User: The target is bovine prefoldin subunit 6: AELIQKKLQGEVEKYQQLQKDLSKSMSGRQKLEAQLTENNIVKEELALLDGSNVVFKLLGPVLVKQELGEARATVGKRLDYITAEIKRYESQLRDLEQQSEQQRETLAQLQQEFQRAQAAKAGAPGKA

The starting nanobody, numbered sequentially along its chain, is: EVQLVESGGGLVQPGGSLRLSCAASGFTFSDYDMHWVRQAPGKGLEWIGRIEKDGPTYYAPSLKSLVTISRDNSKNTLYLQMNSLRAEDTATYYCVRGTRFGGIPYLPHWGQGTTVTVSS

Here is the predicted structure of the unmutated complex.
């Protein structure tokens, strides 16, 4: 009974850590999805420009002319990075969800064993 | 289509004041940071300042005490108030819709400009 209780506590702590990791990964993905939305807006704005348009970037109070081809390439590379990171988070979330389900099953088994051990100690039969 | 139309330019005496307007259409005005930029004859572009979509204003240090940028989102209009005008403020003034990439403002969409001449 005491060994089961100690093991149960350990597996609860493991489950709690999985929930923290899930929350952290979901927050990370959500932040990247916001960045994806913002960068897609920039991509669409740059796609509407032609050779008669001039793009500047602002560094402090200084305007620096930006070549349109370079600007489009930079945004494209940033979007590719963000998309890849989102996919990595999606994969990590699926793994954590699977681990959480397995941990939930382990906890259910240990809790049942603990209840049987407590019932046997008190002289009461376990229920089936 | 994004359209920015400046107005309110003209001749003004030194020491005077002037308010420029920029009418915006073709986009959701309240979602964008807006900038003013000027170009004196024969000179390069000079950033004046911006008003961010959530309200904060930022100004070039040399102009901070002389100008005020405001917006009226219900009218899709950006404003530039200029005070104590000098001959050096003679320029074409542009309304610019900004966007941010990596935390840095980019200025892709410009109006046609309105000309201010400060002369006695």
């Amino acid at each position: 009974a005491e060994l089961i209780q100690k093991k149960l506590q350990g597996e609860v702590e493991k489950y709690q850590q999985l929930q923290k990791d899930l929350s952290k990964s979901m927050s990370g993905r959500q932040k990247l999805e916001a960045q994806l939305t913002e960068n897609n807006i920039v991509k669409e704005e740059l796609a509407l420009l032609d050779g008669s348009n001039v793009v500047f970037k602002l560094l402090g109070p200084v305007l620096v002319k930006q070549e349109l081809g370079e600007a489009r390439a930079t945004v494209g590379k940033r979007l590719d990075y963000i998309t890849a990171e989102i996919k990595r988070y999606e994969s990590q979330l699926r793994d954590l969800e699977q681990q959480s389900e397995q941990q939930r099953e382990t906890l259910a088994q240990l809790q049942q064993e603990f209840q049987r051990a407590q019932a046997a100690k008190a002289g009461a039969p376990g229920k089936a | 289509e994004v359209q920015l139309v400046e107005s309110g330019g003209g001749l003004v005496q030194p020491g005077g004041s002037l308010r420029l307007s920029c009418a915006a259409s073709g986009f959701t005005f309240s979602d964008y940071d807006m900038h003013w930029v000027r170009q004196a004859p024969g000179k390069g572009l000079e950033w004046i300042g911006r008003i961010e979509k959530d309200g904060p204003t930022y100004y070039a240090p040399s102009l901070k005490s002389l100008v005020t940028i405001s917006r009226d989102n219900s009218k899709n209009t950006l404003y530039l108030q200029m005070n104590s005008l000098r001959a050096e403020d003679t320029a074409t003034y542009y309304c610019v819709r900004g966007t941010r990439f990596g935390g840095i403002p980019y200025l892709p969409h410009w109006g046609q400009g309105t000309t201010v001449t400060v002369s006695s």

What is the site like?

Reply: It combines target helices, carrying Glu38, Val42, Glu45, Val75 and Arg78, with strands and loops that include Val55, Phe56, Lys57, Leu58 and Leu63. All structures and binding effects here are computed predictions, not experimental results.

User: What does T99G/F101L do in the binder's CDR3?

Reply: The starting design has no reliable pose, so neither Thr99 nor Phe101 has assignable contacts. Predicted binding is essentially unchanged, and the mutant also lacks a dependable pose.

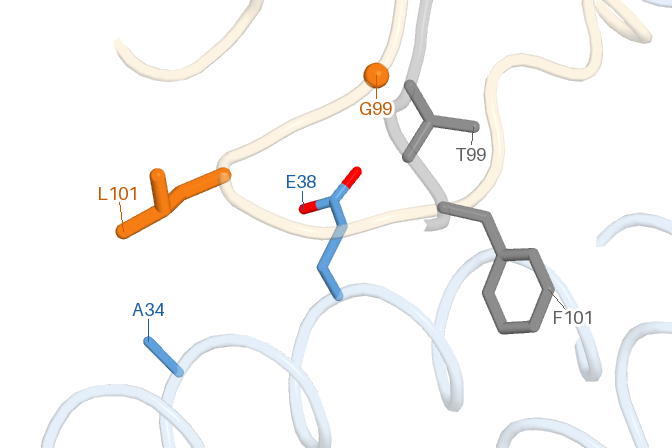
T99G/F101L near target Ala34 and Glu38, with the old binder overlaid on the new pose, old side chains gray, new ones orange and target residues blue. Dashes in these pictures mark polar contacts in a single prediction; the discussion ignores those that don't recur across predictions.

User: And Y106E/L107M, also in CDR3?

Reply: Tyr106 and Leu107 have no established partners. Introducing an acid and a flexible methionine makes no real difference to predicted binding.

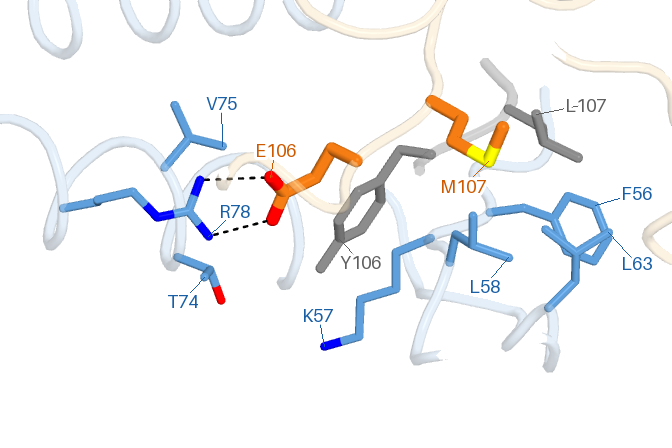
Y106E/L107M near target Phe56, Lys57, Leu58 and Arg78.

User: What about Y32M/H109I?

Reply: This replaces Tyr32 in CDR1 and His109 in CDR3, both with unknown contacts, with nonpolar residues. Modelled binding stays level and the pose unresolved.

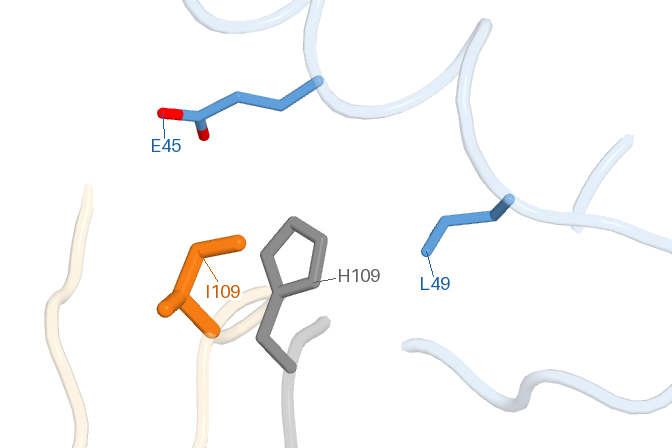
H109I beside target Glu45 and Leu49.

User: How does R50I/Y106T fare?

Reply: It removes a CDR2 charge and a CDR3 ring, neither reliably placed against the target. Binding is expected to remain similar, with no clear interface.

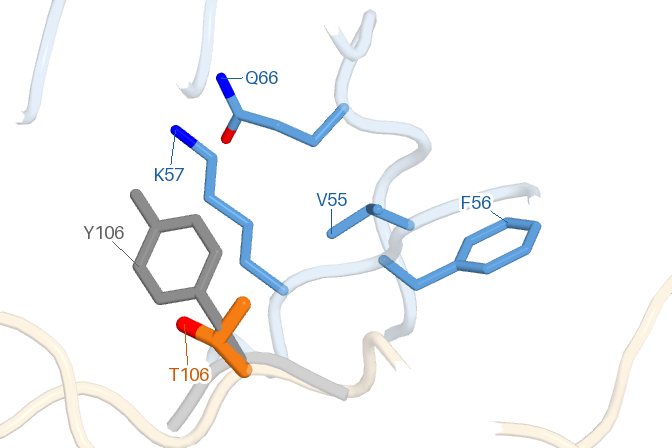
Y106T near target Val55, Phe56, Lys57 and Gln66.

User: And R97N/H109R?

Reply: This shifts an arginine from one end of CDR3 to the other, between positions without defined contacts. Predicted binding holds steady, and placement remains uncertain.

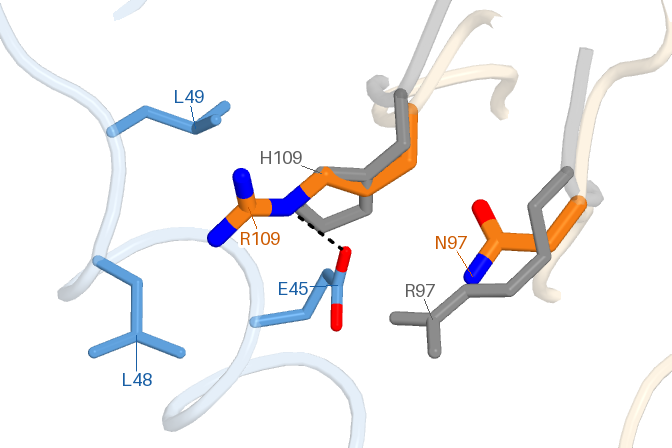
R97N/H109R near target Glu45, Leu48 and Leu49.

User: What does F101L do alone?

Reply: Phe101, whose partners are unknown, becomes a smaller hydrophobic residue. The mutation is predicted to be neutral and does not settle the pose.

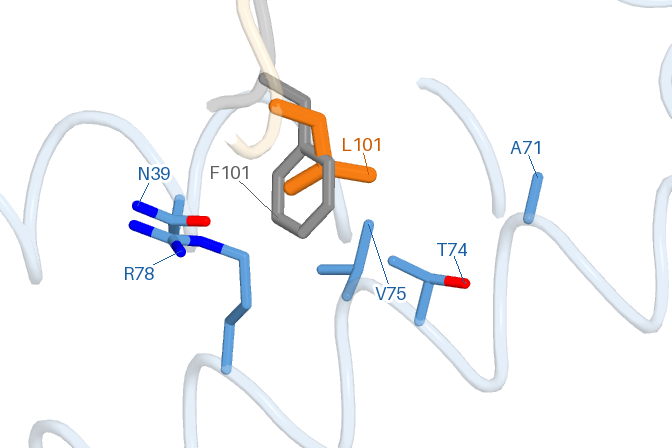
F101L near target Asn39, Val75 and Arg78.

User: What about H35A/R97H?

Reply: Neither His35 in CDR1 nor Arg97 in CDR3 has trustworthy contacts. The pair is predicted to weaken binding, for reasons the uncertain poses cannot reveal. The starting design remains the parent.

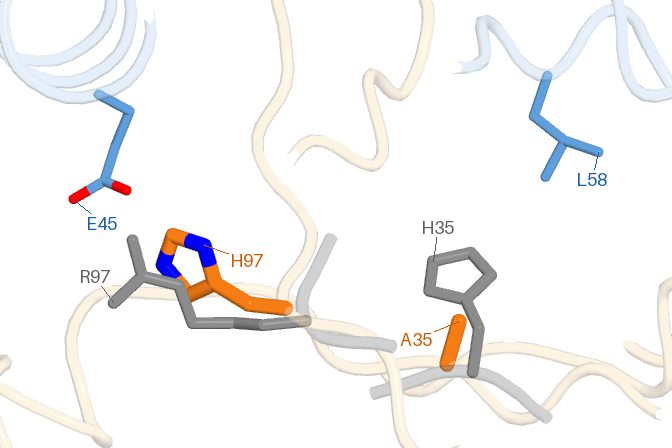
H35A/R97H near target Glu45 and Leu58.

User: And Y106F/H109R?

Reply: Tyr106 loses its hydroxyl and His109 gives way to a positive charge, again without known prior contacts. Computed binding is about the same, with no convincing pose.

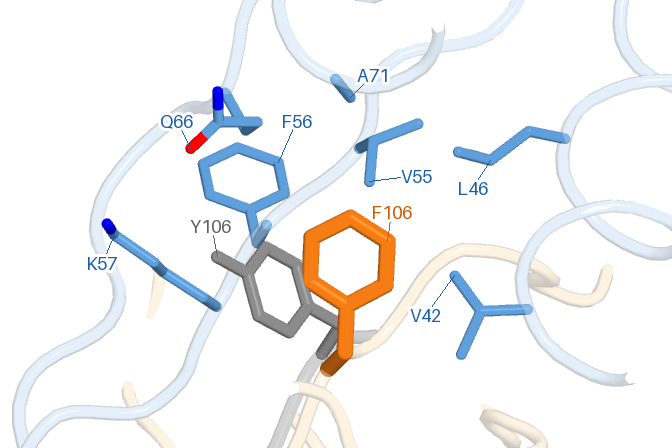
Y106F near target Val42, Val55, Lys57 and Gln66.

User: What happens with F101L/P105I?

Reply: Phe101 and Pro105 have no defined partners in the parent. This mutant is predicted to strengthen binding and becomes the new parent. A credible pose emerges, with Leu101 against target Asn39, Val42, Val75 and Arg78. Ile105 rests on target Leu58, and their backbones form a hydrogen bond.

Since F101L alone is neutral, P105I makes the difference, at least alongside Leu101. Proline lacks a backbone NH and restricts the chain, so replacing it probably lets CDR3 pair with the target strand.

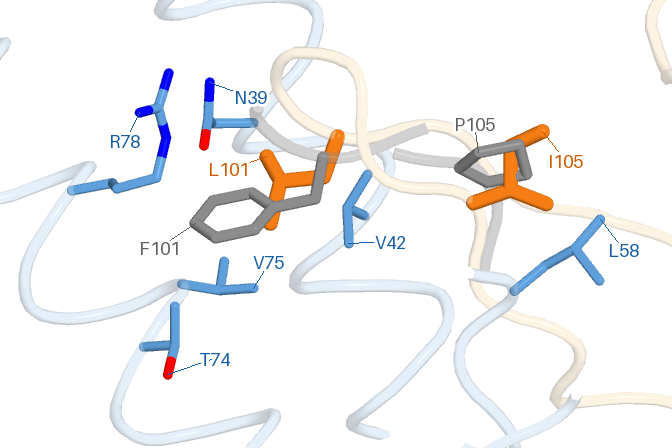
F101L/P105I with target Asn39, Val42, Leu58, Val75 and Arg78.

User: What does Y106W do to this parent?

Reply: Tyr106 lies against target Lys57 and Gln66. Tryptophan is predicted to weaken binding, and the pose becomes unreliable. The larger ring may be hard to accommodate in this version of the loop.

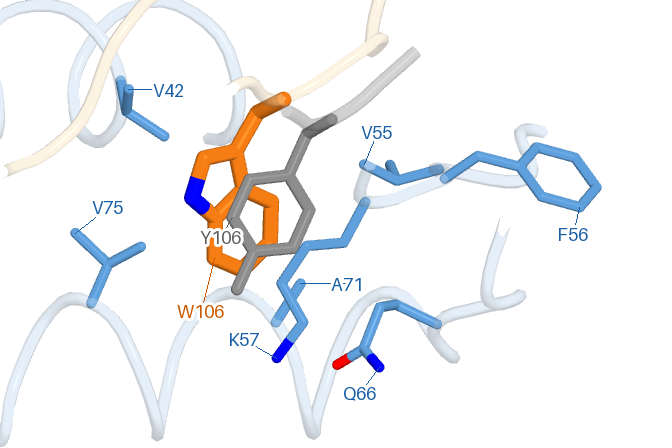
Y106W near target Val42, Val55, Lys57 and Gln66.

User: And Y106W/P108V?

Reply: Besides replacing that tyrosine, this removes Pro108, which only grazes target Leu49 and Val55. Predicted binding roughly matches the parent's, so neither mutation is kept.

Trp106 contacts target Val55, Lys57, Gln66, Ala71 and Thr74, while Val108 meets target Leu46 and Val55. Binder Leu45 also reaches target Leu63, and binder Lys53 forms a salt bridge with target Glu38. Valine appears to offset the tryptophan's cost, perhaps by letting the backbone adjust.

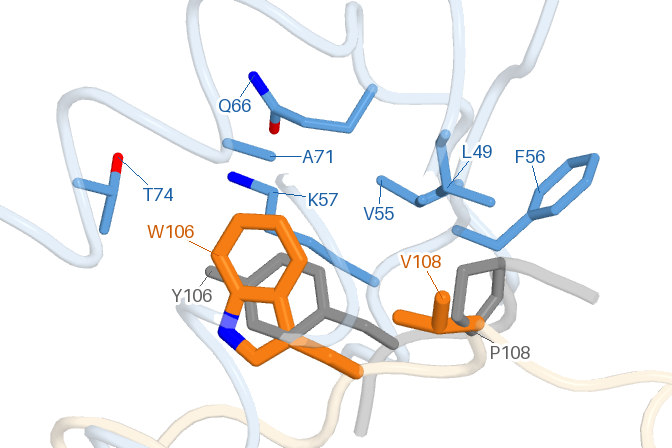
Y106W/P108V with target Leu49, Val55, Lys57, Gln66 and Thr74.

User: How about L101I/G103D?

Reply: Leu101 touches target Asn39, Val42, Val75 and Arg78, whereas Gly103 has no consistent partner. Modelled binding hardly moves, and the parent stays.

Isoleucine keeps the same neighbors and Asp103 finds no stable contact, which may explain the tolerance. Binder Tyr32, Lys53 and Thr99 gain contacts with target Ile41, Glu38 and Glu45, respectively, without evident benefit.

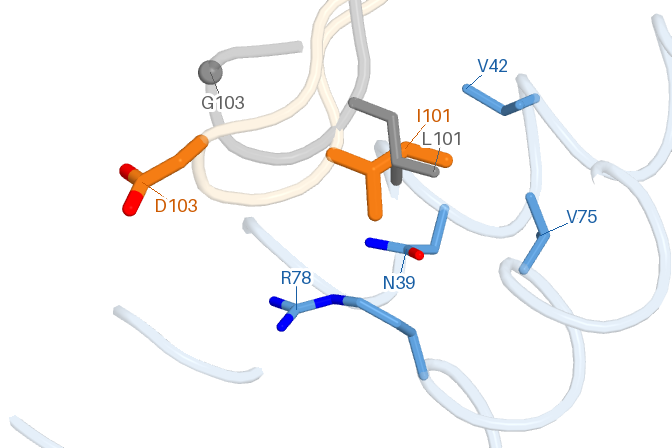
L101I/G103D with target Asn39, Val42, Val75 and Arg78.

User: What does G102N/H109N do?

Reply: Gly102 brushes target Arg78, and His109 hydrogen-bonds to target Glu45. Together the mutations are predicted to weaken binding, leaving no dependable pose. Losing glycine's flexibility or histidine's hydrogen bond could be responsible, but the effects cannot be separated.

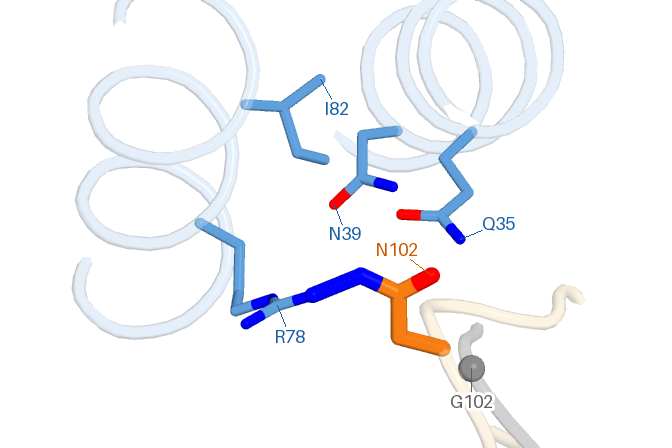
G102N near target Gln35, Asn39, Arg78 and Ile82.

User: And R100Y/Y106L?

Reply: Arg100 makes marginal contact with target Val42, while Tyr106 leans on target Lys57 and Gln66. Weaker binding is predicted, and the nanobody is no longer clearly placed. Leucine may substitute poorly for a flat ring, though R100Y could also be the cause.

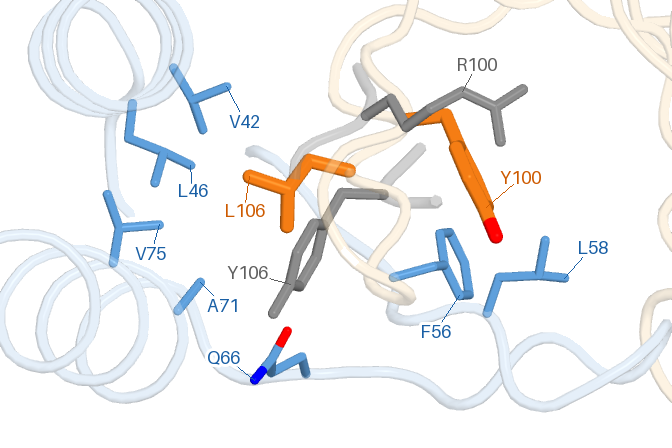
R100Y/Y106L near target Val42, Phe56, Gln66 and Val75.

User: What about T99L?

Reply: Thr99 sits against target Val42. Leucine is predicted to strengthen binding and is carried forward. Leu99 lies against target Glu45, and binder Tyr106 gains contacts with target Val42 and Ala71. The longer nonpolar side chain plausibly covers the glutamate's carbon stem and helps the loop settle against the helices.

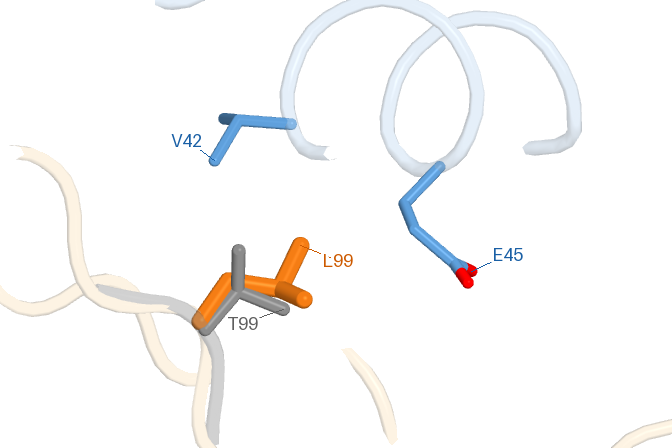
T99L beside target Val42 and Glu45.

User: How does R100V/P108V compare with that parent?

Reply: Arg100 skims target Glu38 and Val42, and Pro108 now rests on target Leu49 and Val55. Expected binding is little changed, so the parent is retained.

Val100 stays peripheral, and Val108 touches target Leu49. Binder His109 gains a hydrogen bond to target Glu45 as binder Tyr32 loses its own, and binder Leu101 and Tyr106 lose contact with target Val42. These shifts may roughly cancel.

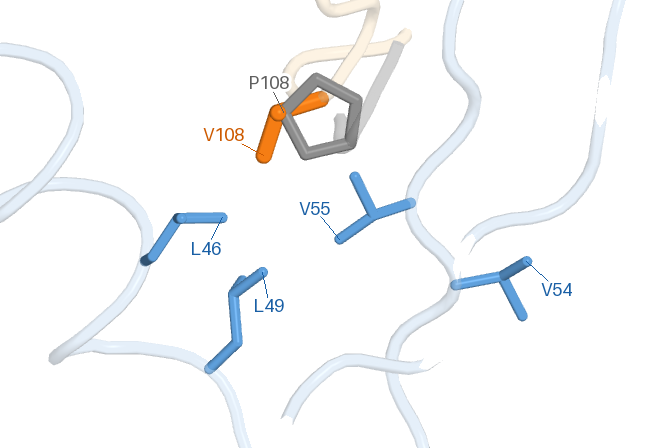
P108V with target Leu46, Leu49, Val54 and Val55.

User: And Y106W/P108V with Leu99 present?

Reply: Here Tyr106 touches target Val42, Val55, Lys57, Gln66 and Ala71, and Pro108 touches target Leu49 and Val55. The pair is predicted to strengthen binding and is kept.

Trp106 extends the packing to target Thr74 and Val75 and hydrogen-bonds to target Gln66. Val108 retains the proline's partners, while binder Leu107 loses its packing against target Phe56. Because the same pair is neutral with Thr99, Leu99 probably positions the loop to make use of the larger ring.

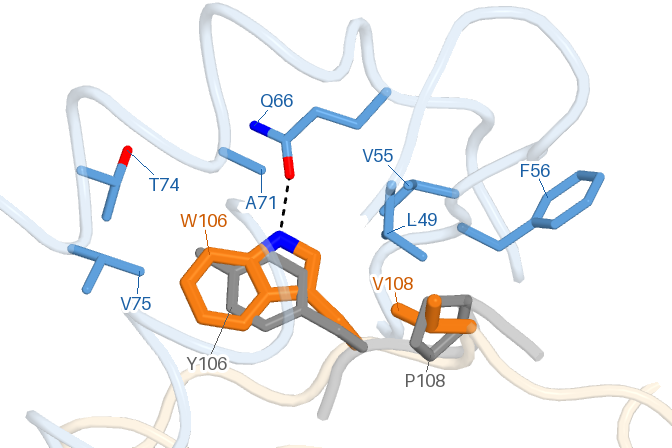
Y106W/P108V with target Leu49, Val55, Gln66, Thr74 and Val75.

User: Which design is best overall?

Reply: The one carrying T99L/F101L/P105I/Y106W/P108V is predicted to bind far better than the start, although confidence in its interface is moderate. Its sequence is: EVQLVESGGGLVQPGGSLRLSCAASGFTFSDYDMHWVRQAPGKGLEWIGRIEKDGPTYYAPSLKSLVTISRDNSKNTLYLQMNSLRAEDTATYYCVRGLRLGGIIWLVHWGQGTTVTVSS

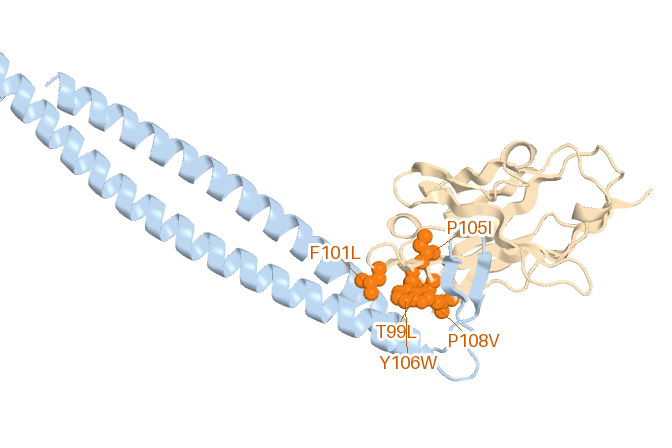
The final complex, with the target pale blue, the binder pale orange and side chains that differ from the start as orange spheres.

User: So what does this target want from a binder?

Reply: The predictions favor a largely hydrophobic CDR3 that pairs with the target strand while covering the helices. Binder Ile105 and Leu107 make backbone hydrogen bonds to target Leu58 and Phe56, respectively. Leucine suits position 99, against target Val42, Glu45 and Leu46, and leucine or isoleucine fits 101, beside target Val75 and Arg78. Tryptophan at 106 spans strand and helices, and is favored when accompanied by Leu99 and Val108.

Around this core, binder Lys53 and Arg97 form salt bridges with target Glu38 and Glu45, respectively, and binder Tyr32 hydrogen-bonds to that same Glu45. The framework's Val37, Leu45, Trp47 and Trp110 cover the target's nonpolar Phe56, Leu58, Pro61 and Leu63.

The predictions disfavor proline at 105, tryptophan at 106 without its supporting mutations, and the pairs H35A/R97H, G102N/H109N and R100Y/Y106L.